The target was a transglycosylase SLT domain-containing protein from Chitinophagaceae.

Target sequence: MALPITESQARRATVWLKTHFEQDITAALANTPWTIDLVCAIACQETAYKWLYWINTHQPDIILQRCVLDASGDFPGTSRKAFPKNRTAFEAKYGPALTNMLIEEGNKQRAMPQPDAPNRYKPAKYLYKGYGLFQNDLQNITDNPSFFENRQWYNMGDCVKQLVVELERKAAHASDLRTTVRMYNGSGQRAENYADNVMQFHEIAKMV

Starting binder sequence: VDFFPRMSRDDQARAARAAARLHNLARQNIILPGTLERFIDQLEDAADNGDPAAVQATLDRYERLIREAERELR

Predicted structure:
Amino acid sequence: MALPITESQARRATVWLKTHFEQDITAALANTPWTIDLVCAIACQETAYKWLYWINTHQPDIILQRCVLDASGDFPGTSRKAFPKNRTAFEAKYGPALTNMLIEEGNKQRAMPQPDAPNRYKPAKYLYKGYGLFQNDLQNITDNPSFFENRQWYNMGDCVKQLVVELERKAAHASDLRTTVRMYNGSGQRAENYADNVMQFHEIAKMV
Amino acid sequence: VDFFPRMSRDDQARAARAAARLHNLARQNIILPGTLERFIDQLEDAADNGDPAAVQATLDRYERLIREAERELR
């Protein structure tokens, strides 16, 4: 698979992350084997294709808040296996208030500038599944409800701490960093492609 | 979830098939996740404007993108 952003874009994304968030990231990584360069590499793979369009027009904290992506299960024609299958399933378990709050968070992202859909904001009733710079999946609400209930994806430290939890689960069963990253994404060719991309971004981040 | 009611039934069926294919490609990391969202938004805009030519153009463009991307799946 081709990289989701170019090497030049990955350098720009990493510079921006280190400029605005280095202290928050390194504090959250304290006493872990994980590095800021890996954190930046995962952000490059997961979300930078989206938020690079915003770095010159919006404040860093707003950019973190707007990383609410992936409406699979609610987009017409899509489905997902993981809970929640869609908005209806989520509302049945967690009630309308939390559901509407999360839909509103998605609509805040929909209102951001979109270069391939210029100047058109239309609110929707989609329940987005990926939250924050590293796309913490809404399925994780069963283990960590406060992350979603308290909008913790607004906070870099909370995003990184959640990423560390997931990386540590995989590292316990992996022999090296690339394997950890592959397992973090999943299995099969898609996960191999994901890992190859992250390792390339990791080399770039080390040079920034 | 139903596609936009201003689209014909045939166009809704085409759109649903394209959306499912885009979703699968995104899950395989062949295309960006945002590509599906752009497709949905562009169709909604074309349908809301009552522009069947724009609906057809959007479907044609994304079906080409889908076919090109699916060649990478092997």

All structures and binding effects described here were computed estimates, and only experiments could confirm them.

The first candidate carried V1N+D45S+N49D. Binder D45, in helix 2, had formed salt bridges with target R120 and K122, while binder V1 and N49 only grazed the target. The predicted binding outlook was strongly negative relative to the parent, here the starting design. No reliable pose emerged. Removing one acid and adding another nearby may have upset the charge pairing, but the three mutations could not be separated.

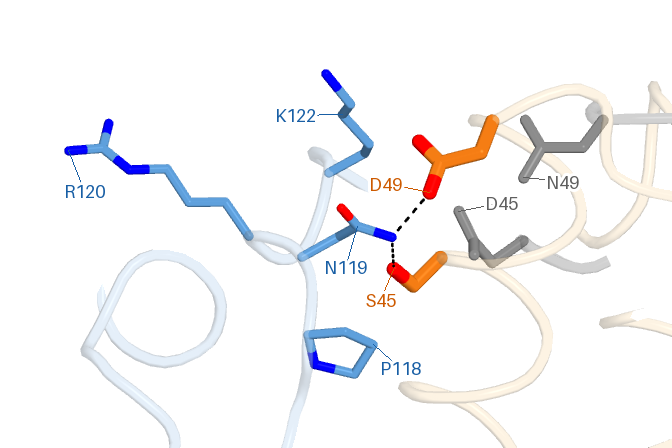
D45S and N49D are shown near target R120 and K122, with old side chains in gray, new ones in orange and target residues in blue. The close-ups each come from a single predicted structure, whose polar contacts are dashed; some don't hold up in repeat predictions, and the text doesn't count them.

In R38K+D45Q, both mutations fell in helix 2, where binder R38 had paired with target D116 and binder D45 with target R120 and K122. This candidate was predicted to be far inferior to the parent. Its placement on the target was uncertain. Lysine keeps the charge of arginine but lacks its broad hydrogen-bonding head, and glutamine is neutral, so both pairings may have suffered.

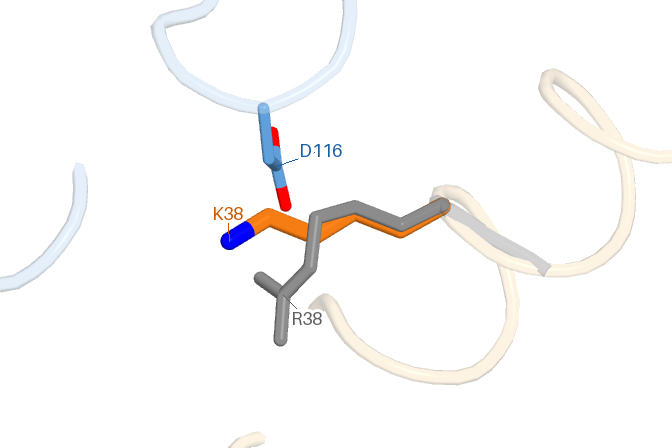
R38K is shown beside target D116, with the variant laid onto the parent's pose.

V1I+D2V+F3N altered the binder's N-terminal loop. F3 had rested against target P76, with V1 and D2 making only glancing contact. The modelling suggested poorer binding and gave no dependable pose. Aromatic rings stack well against proline, and a small, polar asparagine was probably a poor substitute.

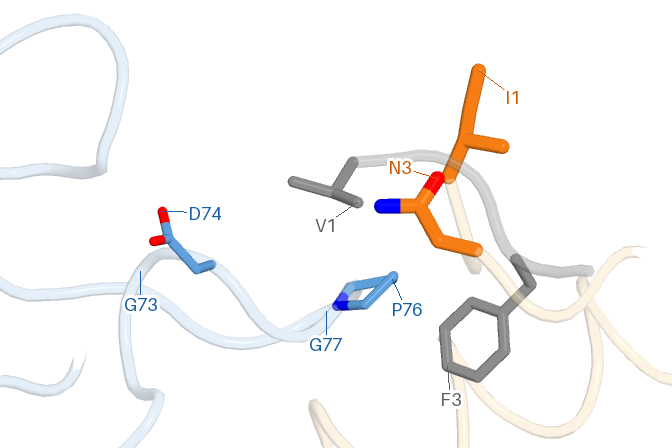
V1I and F3N are shown near target G73, D74, P76 and G77.

A16V+N29E changed a helix 1 alanine that brushed target G77 and a loop asparagine that hydrogen-bonded to the backbone of target R190. Calculations indicated that the pair strongly disfavored complex formation. With no trustworthy pose, the cause remained open, although a branched valine may have crowded the target loop.

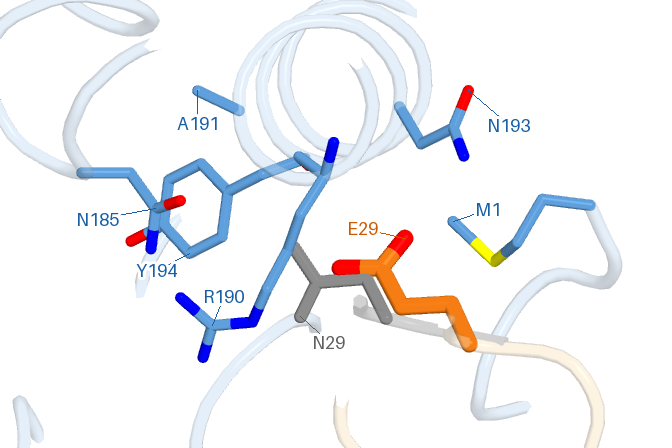
N29E is shown near target M1, N185, R190 and Y194.

D41T+D48F replaced two helix 2 acids that had formed salt bridges with target R110 and K122, respectively. When these mutations were introduced into the parent, predicted binding weakened. The complex could not be modelled with confidence. Neither replacement offered a negative charge to these basic target residues, a plausible reason for the decline.

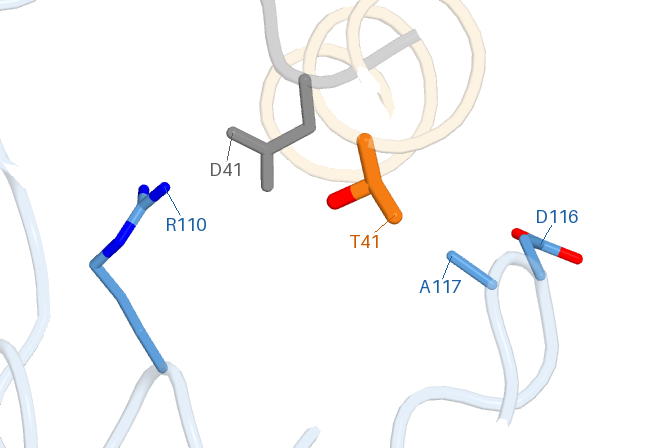
D41T is shown near target R110, D116 and A117.

Q28L+D48A changed binder Q28, which lay in helix 1 at the fringe of target R190, and D48, the partner of target K122. Predicted affinity declined from that of the parent. No clear pose was found. Two quite different replacements of D48 had now accompanied a decline, suggesting that its charge was useful, although neither was tested alone.

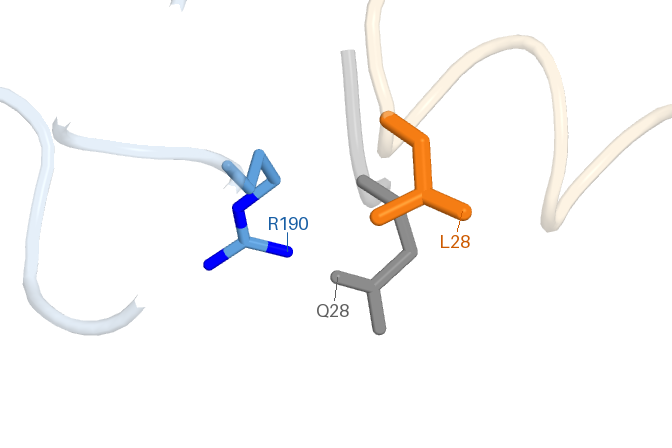
Q28L is shown beside target R190.

A19H+R38K combined a helix 1 mutation, where the alanine had skimmed target P76, G77 and T78, with a change to the arginine that paired with target D116. The computed outlook for binding was strongly negative. The binding geometry was unresolved. Histidine may have been too bulky so close to the target loop, but lysine 38 could also have been responsible.

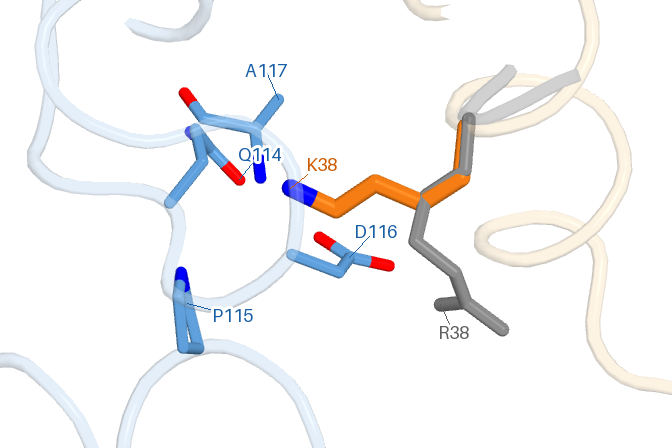
R38K is shown near target Q114, P115, D116 and A117, with the variant laid onto the parent's pose.

E37D+R38E altered neighbors in helix 2. Binder E37 had lain against target F75 and Y128, hydrogen-bonded to Y128 and formed a salt bridge with target R110, while binder R38 paired with target D116. The candidate was predicted to be an inferior binder, and it had no convincing pose. Aspartate may have been too short to reach the partners of E37, and glutamate 38 would be expected to repel target D116.

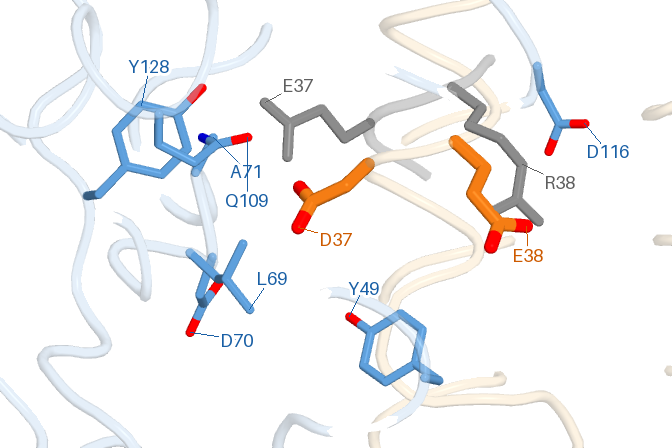
E37D and R38E are shown near target Y49, D70, D116 and Y128.

N29K+D45Y replaced the binder's hydrogen-bond partner for the target R190 backbone and the acid that engaged target R120 and K122. The estimates pointed to poorer binding. Again the pose was uncertain. A positive charge near target R190 or a bulky ring at position 45 could each have interfered.

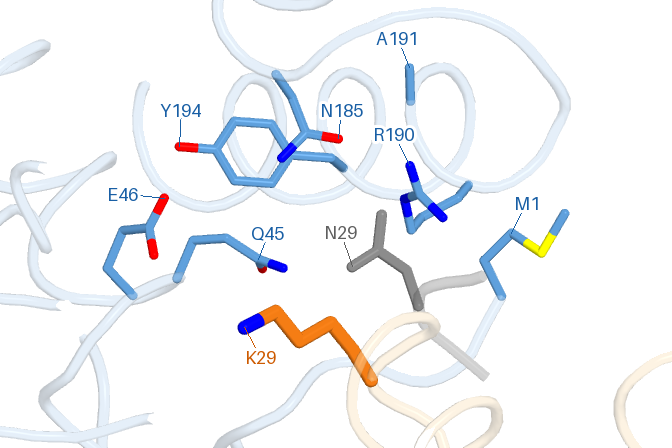
N29K is shown near target M1, E46, N185 and R190.

H23Q+G34S+R38N spanned both helices. Binder H23 had leaned on target S72 and T78, G34 had grazed target Y49, and R38 had formed its salt bridge with target D116. Calculations indicated that this combination strongly favored complex formation, and it became the parent.

Binder Q23 stayed against target T78 and added hydrogen bonds to target S72 and the S79 backbone. Binder N38 hydrogen-bonded to the target D116 backbone and to target Y121, against which binder E37 and D41 now also settled. Binder S34 made only light contacts, and D45 lost its bridge to target R120. Neutral amides, which both donate and accept hydrogen bonds, apparently suited these target loops, although no single mutation could be credited.

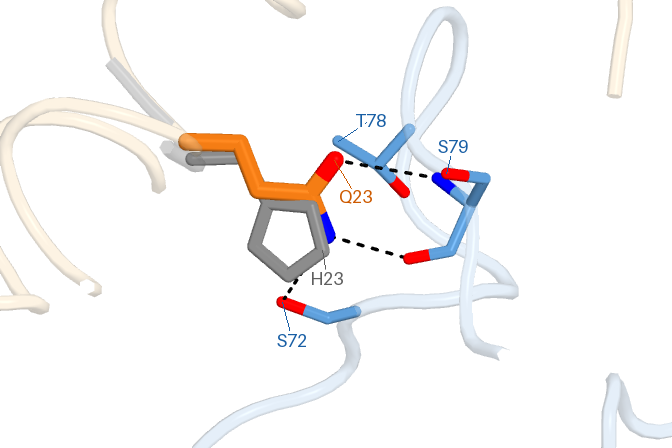
H23Q is shown with target S72, T78 and S79.

The next candidate added D2I+F3L+E37M. Binder D2 had brushed target P76, and F3 had covered target P76 and G77. Binder E37 had contacted target F75, Y121 and Y128 and paired with target R110. With these mutations in the parent, modelled binding weakened.

The pose shifted. Binder I2 reached target P76, but L3 had no lasting contact and M37 only skimmed target Y49 and D70. Methionine could not reproduce the polar bonds of glutamate, and new helix 1 contacts apparently did not compensate.

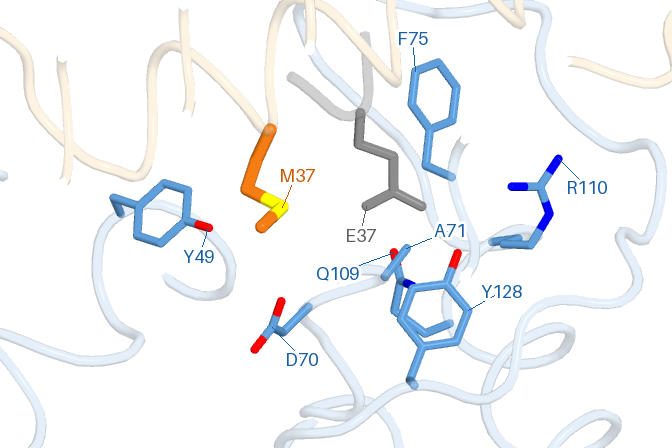
E37M is shown near target Y49, D70, F75, R110 and Y128.

R27S+Q28I+N29D covered the end of helix 1 and the following loop. Binder R27 had hydrogen-bonded to the target S79 backbone and N29 to the target R190 backbone, which Q28 lay loosely beside. Predicted affinity showed essentially no departure from the parent, which was retained.

The backbone of binder S27 bonded to target R190, while I28 and D29 made only marginal contacts. Binder D41 gained a hydrogen bond to the target K122 backbone. Gains and losses seemed to balance, suggesting some tolerance at this edge of the interface.

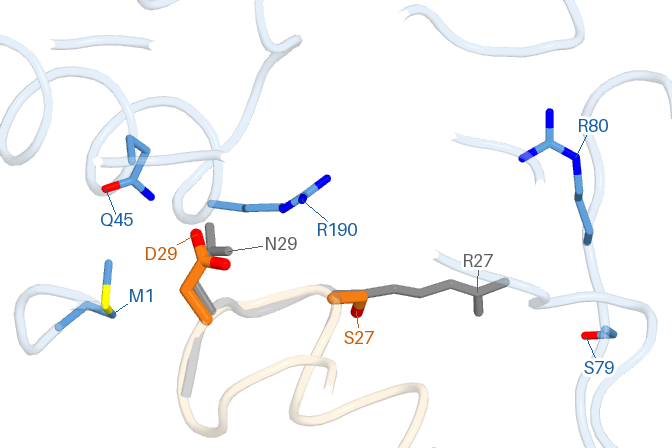
N29D and R27S are shown near target M1, S79, R80 and R190.

F3W+D45N changed the binder ring lying over target P76 and G77 and the acid that still paired with target K122. The predicted binding outlook was positive, and this candidate became the parent.

Binder W3 lay against target P76, and N45 held target K122 through a hydrogen bond. Binder E44 gained a salt bridge with target R110 as D41 lost one, and binder N29 released target R190. The larger ring may have suited the proline, while asparagine kept the shape of aspartate, unlike the earlier serine, glutamine and tyrosine. The two contributions were not separated.

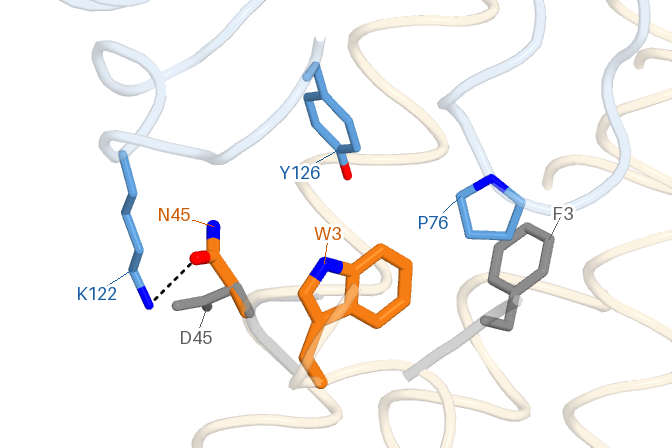
F3W and D45N are shown with target P76, K122 and Y126, with the old binder laid onto the new pose.

I40F+N45D changed the helix 2 isoleucine that sat against target F75 and reverted the asparagine bonded to target K122. The result was predicted to be a far inferior binder.

Binder F40 touched target F75 and P76, and D45 regained its salt bridge. However, binder N38 lost a hydrogen bond to the target P115 backbone, and E44 lost its bridge to target R110. The larger ring may have displaced the helix, although the reversion could also have contributed.

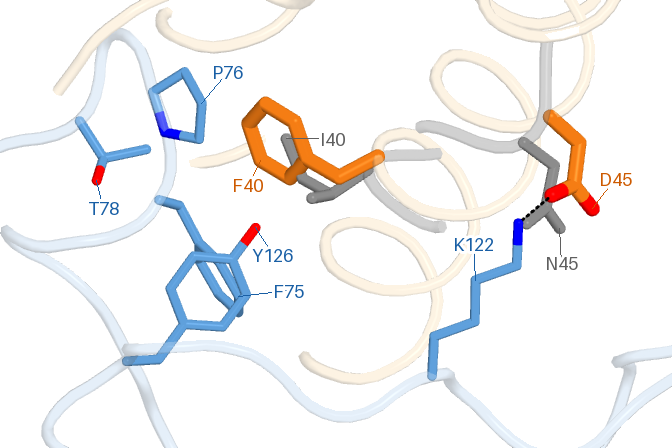
I40F and N45D are shown with target F75, P76, K122 and Y126.

In A19V+S34A+I40M, the original binder residues had been A19 against target G77, S34 loosely beside target Y49 and Y121, and I40 against target F75. The modelling suggested much poorer binding.

Binder V19 met target T78, A34 met target Y49, and M40 reached both target F75 and P76. Meanwhile, binder W3 left target P76, E37 left target Y121, and N38 lost its bond to target P115. The new nonpolar contacts seemed to come at the expense of better ones.

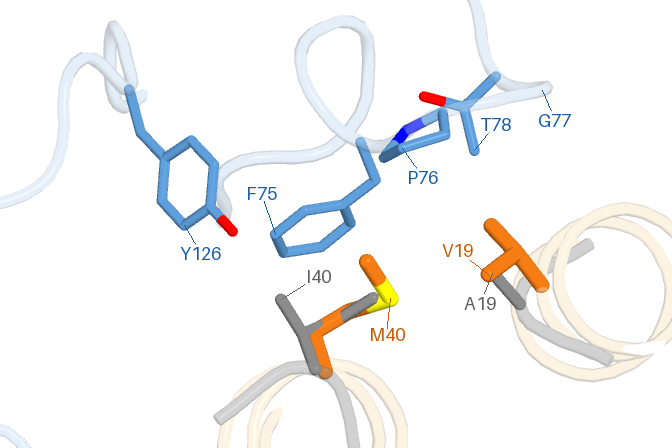
A19V and I40M are shown near target F75, P76, G77 and T78.

E37A+E44D shortened two helix 2 side chains. In this parent, binder E37 paired with target K50 and lay against target F75 and Y121, while E44 paired with target R110. Calculations indicated that the mutations strongly disfavored complex formation.

Binder D44 kept the salt bridge and added a hydrogen bond to target Y126, but A37 merely brushed target Y49. The pose moved, separating binder L32 and P33 from target Y49 and binder L36 from target F75. As with the aspartate and methionine candidates, this suggested that position 37 needed both length and charge.

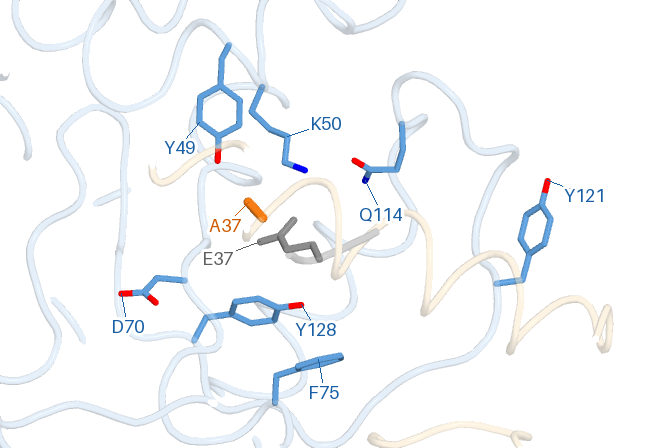
E37A is shown near target Y49, K50, F75 and Y121.

A16M+R27D+I40W changed binder A16, at the edge of target P76 and G77, R27, bonded to the target S79 backbone, and I40, against target F75. On their introduction into the parent, predicted binding weakened sharply.

Binder M16 pressed against target P76 and G77, D27 formed a salt bridge with target R190, and W40 covered target F75 and P76. Yet binder Q23 lost its contacts with target S72, T78 and S79. The added bulk may have pushed helix 1 away from this loop.

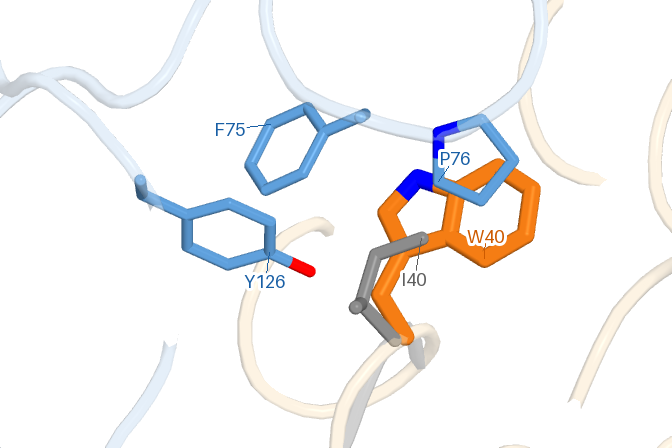
I40W is shown with target F75, P76 and Y126.

F4R+A16L+I40W altered binder F4, which had rested on target P76, together with A16 beside target P76 and G77 and I40 against target F75. Predicted affinity fell far below that of the parent.

Binder R4 found no stable partner. Binder L16 and W40 both made closer contact with the target loop, and W40 hydrogen-bonded to the P76 backbone. As in the I40F candidate, binder N38 lost its bond to target P115 and E44 its bridge to target R110. Crowding again seemed likely, perhaps compounded by removal of the F4 ring.

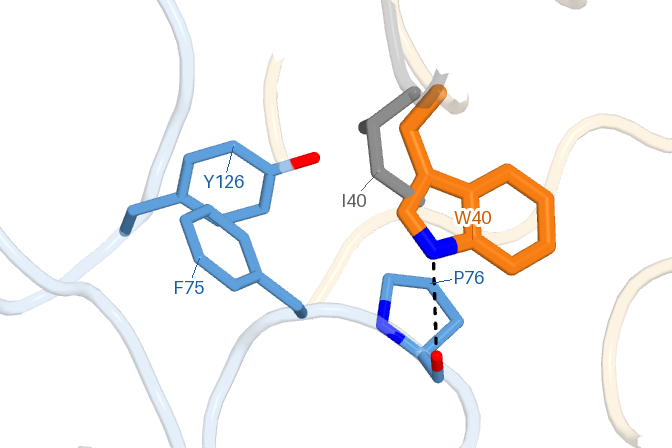
I40W is shown beside target F75, P76 and Y126.

The best design overall therefore carried H23Q+G34S+R38N and F3W+D45N. It was predicted to bind far better than the starting design, with a confidently modelled interface.

Final binder sequence: VDWFPRMSRDDQARAARAAARLQNLARQNIILPSTLENFIDQLENAADNGDPAAVQATLDRYERLIREAERELR

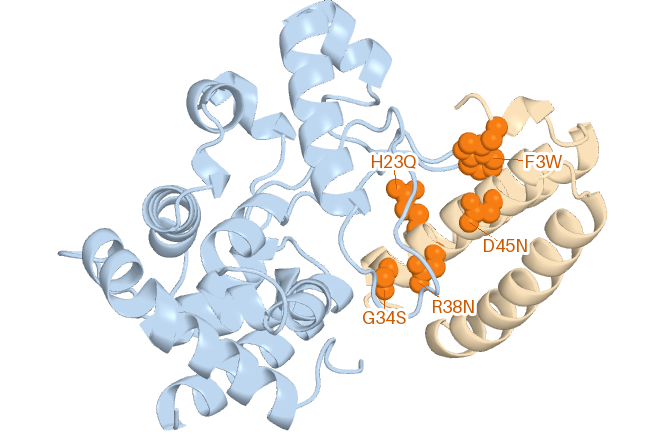
The whole final complex is shown with the target in pale blue, the binder in pale orange and side chains that differ from the start as orange spheres.

Taken together, the predictions favored a close, uncrowded nonpolar fit around target F75, P76 and G77. Aromatic binder residues at positions 3 and 4 covered P76, binder L36 and I40 met F75, and binder L32 and P33 rested on target Y49. Alanine was preferred at binder positions 16 and 19. Every candidate that enlarged either one, or replaced I40, was predicted to bind far worse, although each also carried other mutations.

Around this core, the predictions favored neutral amides: binder Q23 for target S72 and the S79 backbone, N38 for target Y121 and the P115 and D116 backbone, and N45 for target K122. They also favored keeping acids at binder positions 37, 44 and 48, opposite target K50, R110 and K122, with a full-length glutamate at 37. The changes they argued against were removing the N-terminal rings, shortening or neutralizing E37, neutralizing D48, and adding bulk beside the target's F75 to G77 loop, where extra contacts repeatedly came with the loss of hydrogen bonds elsewhere.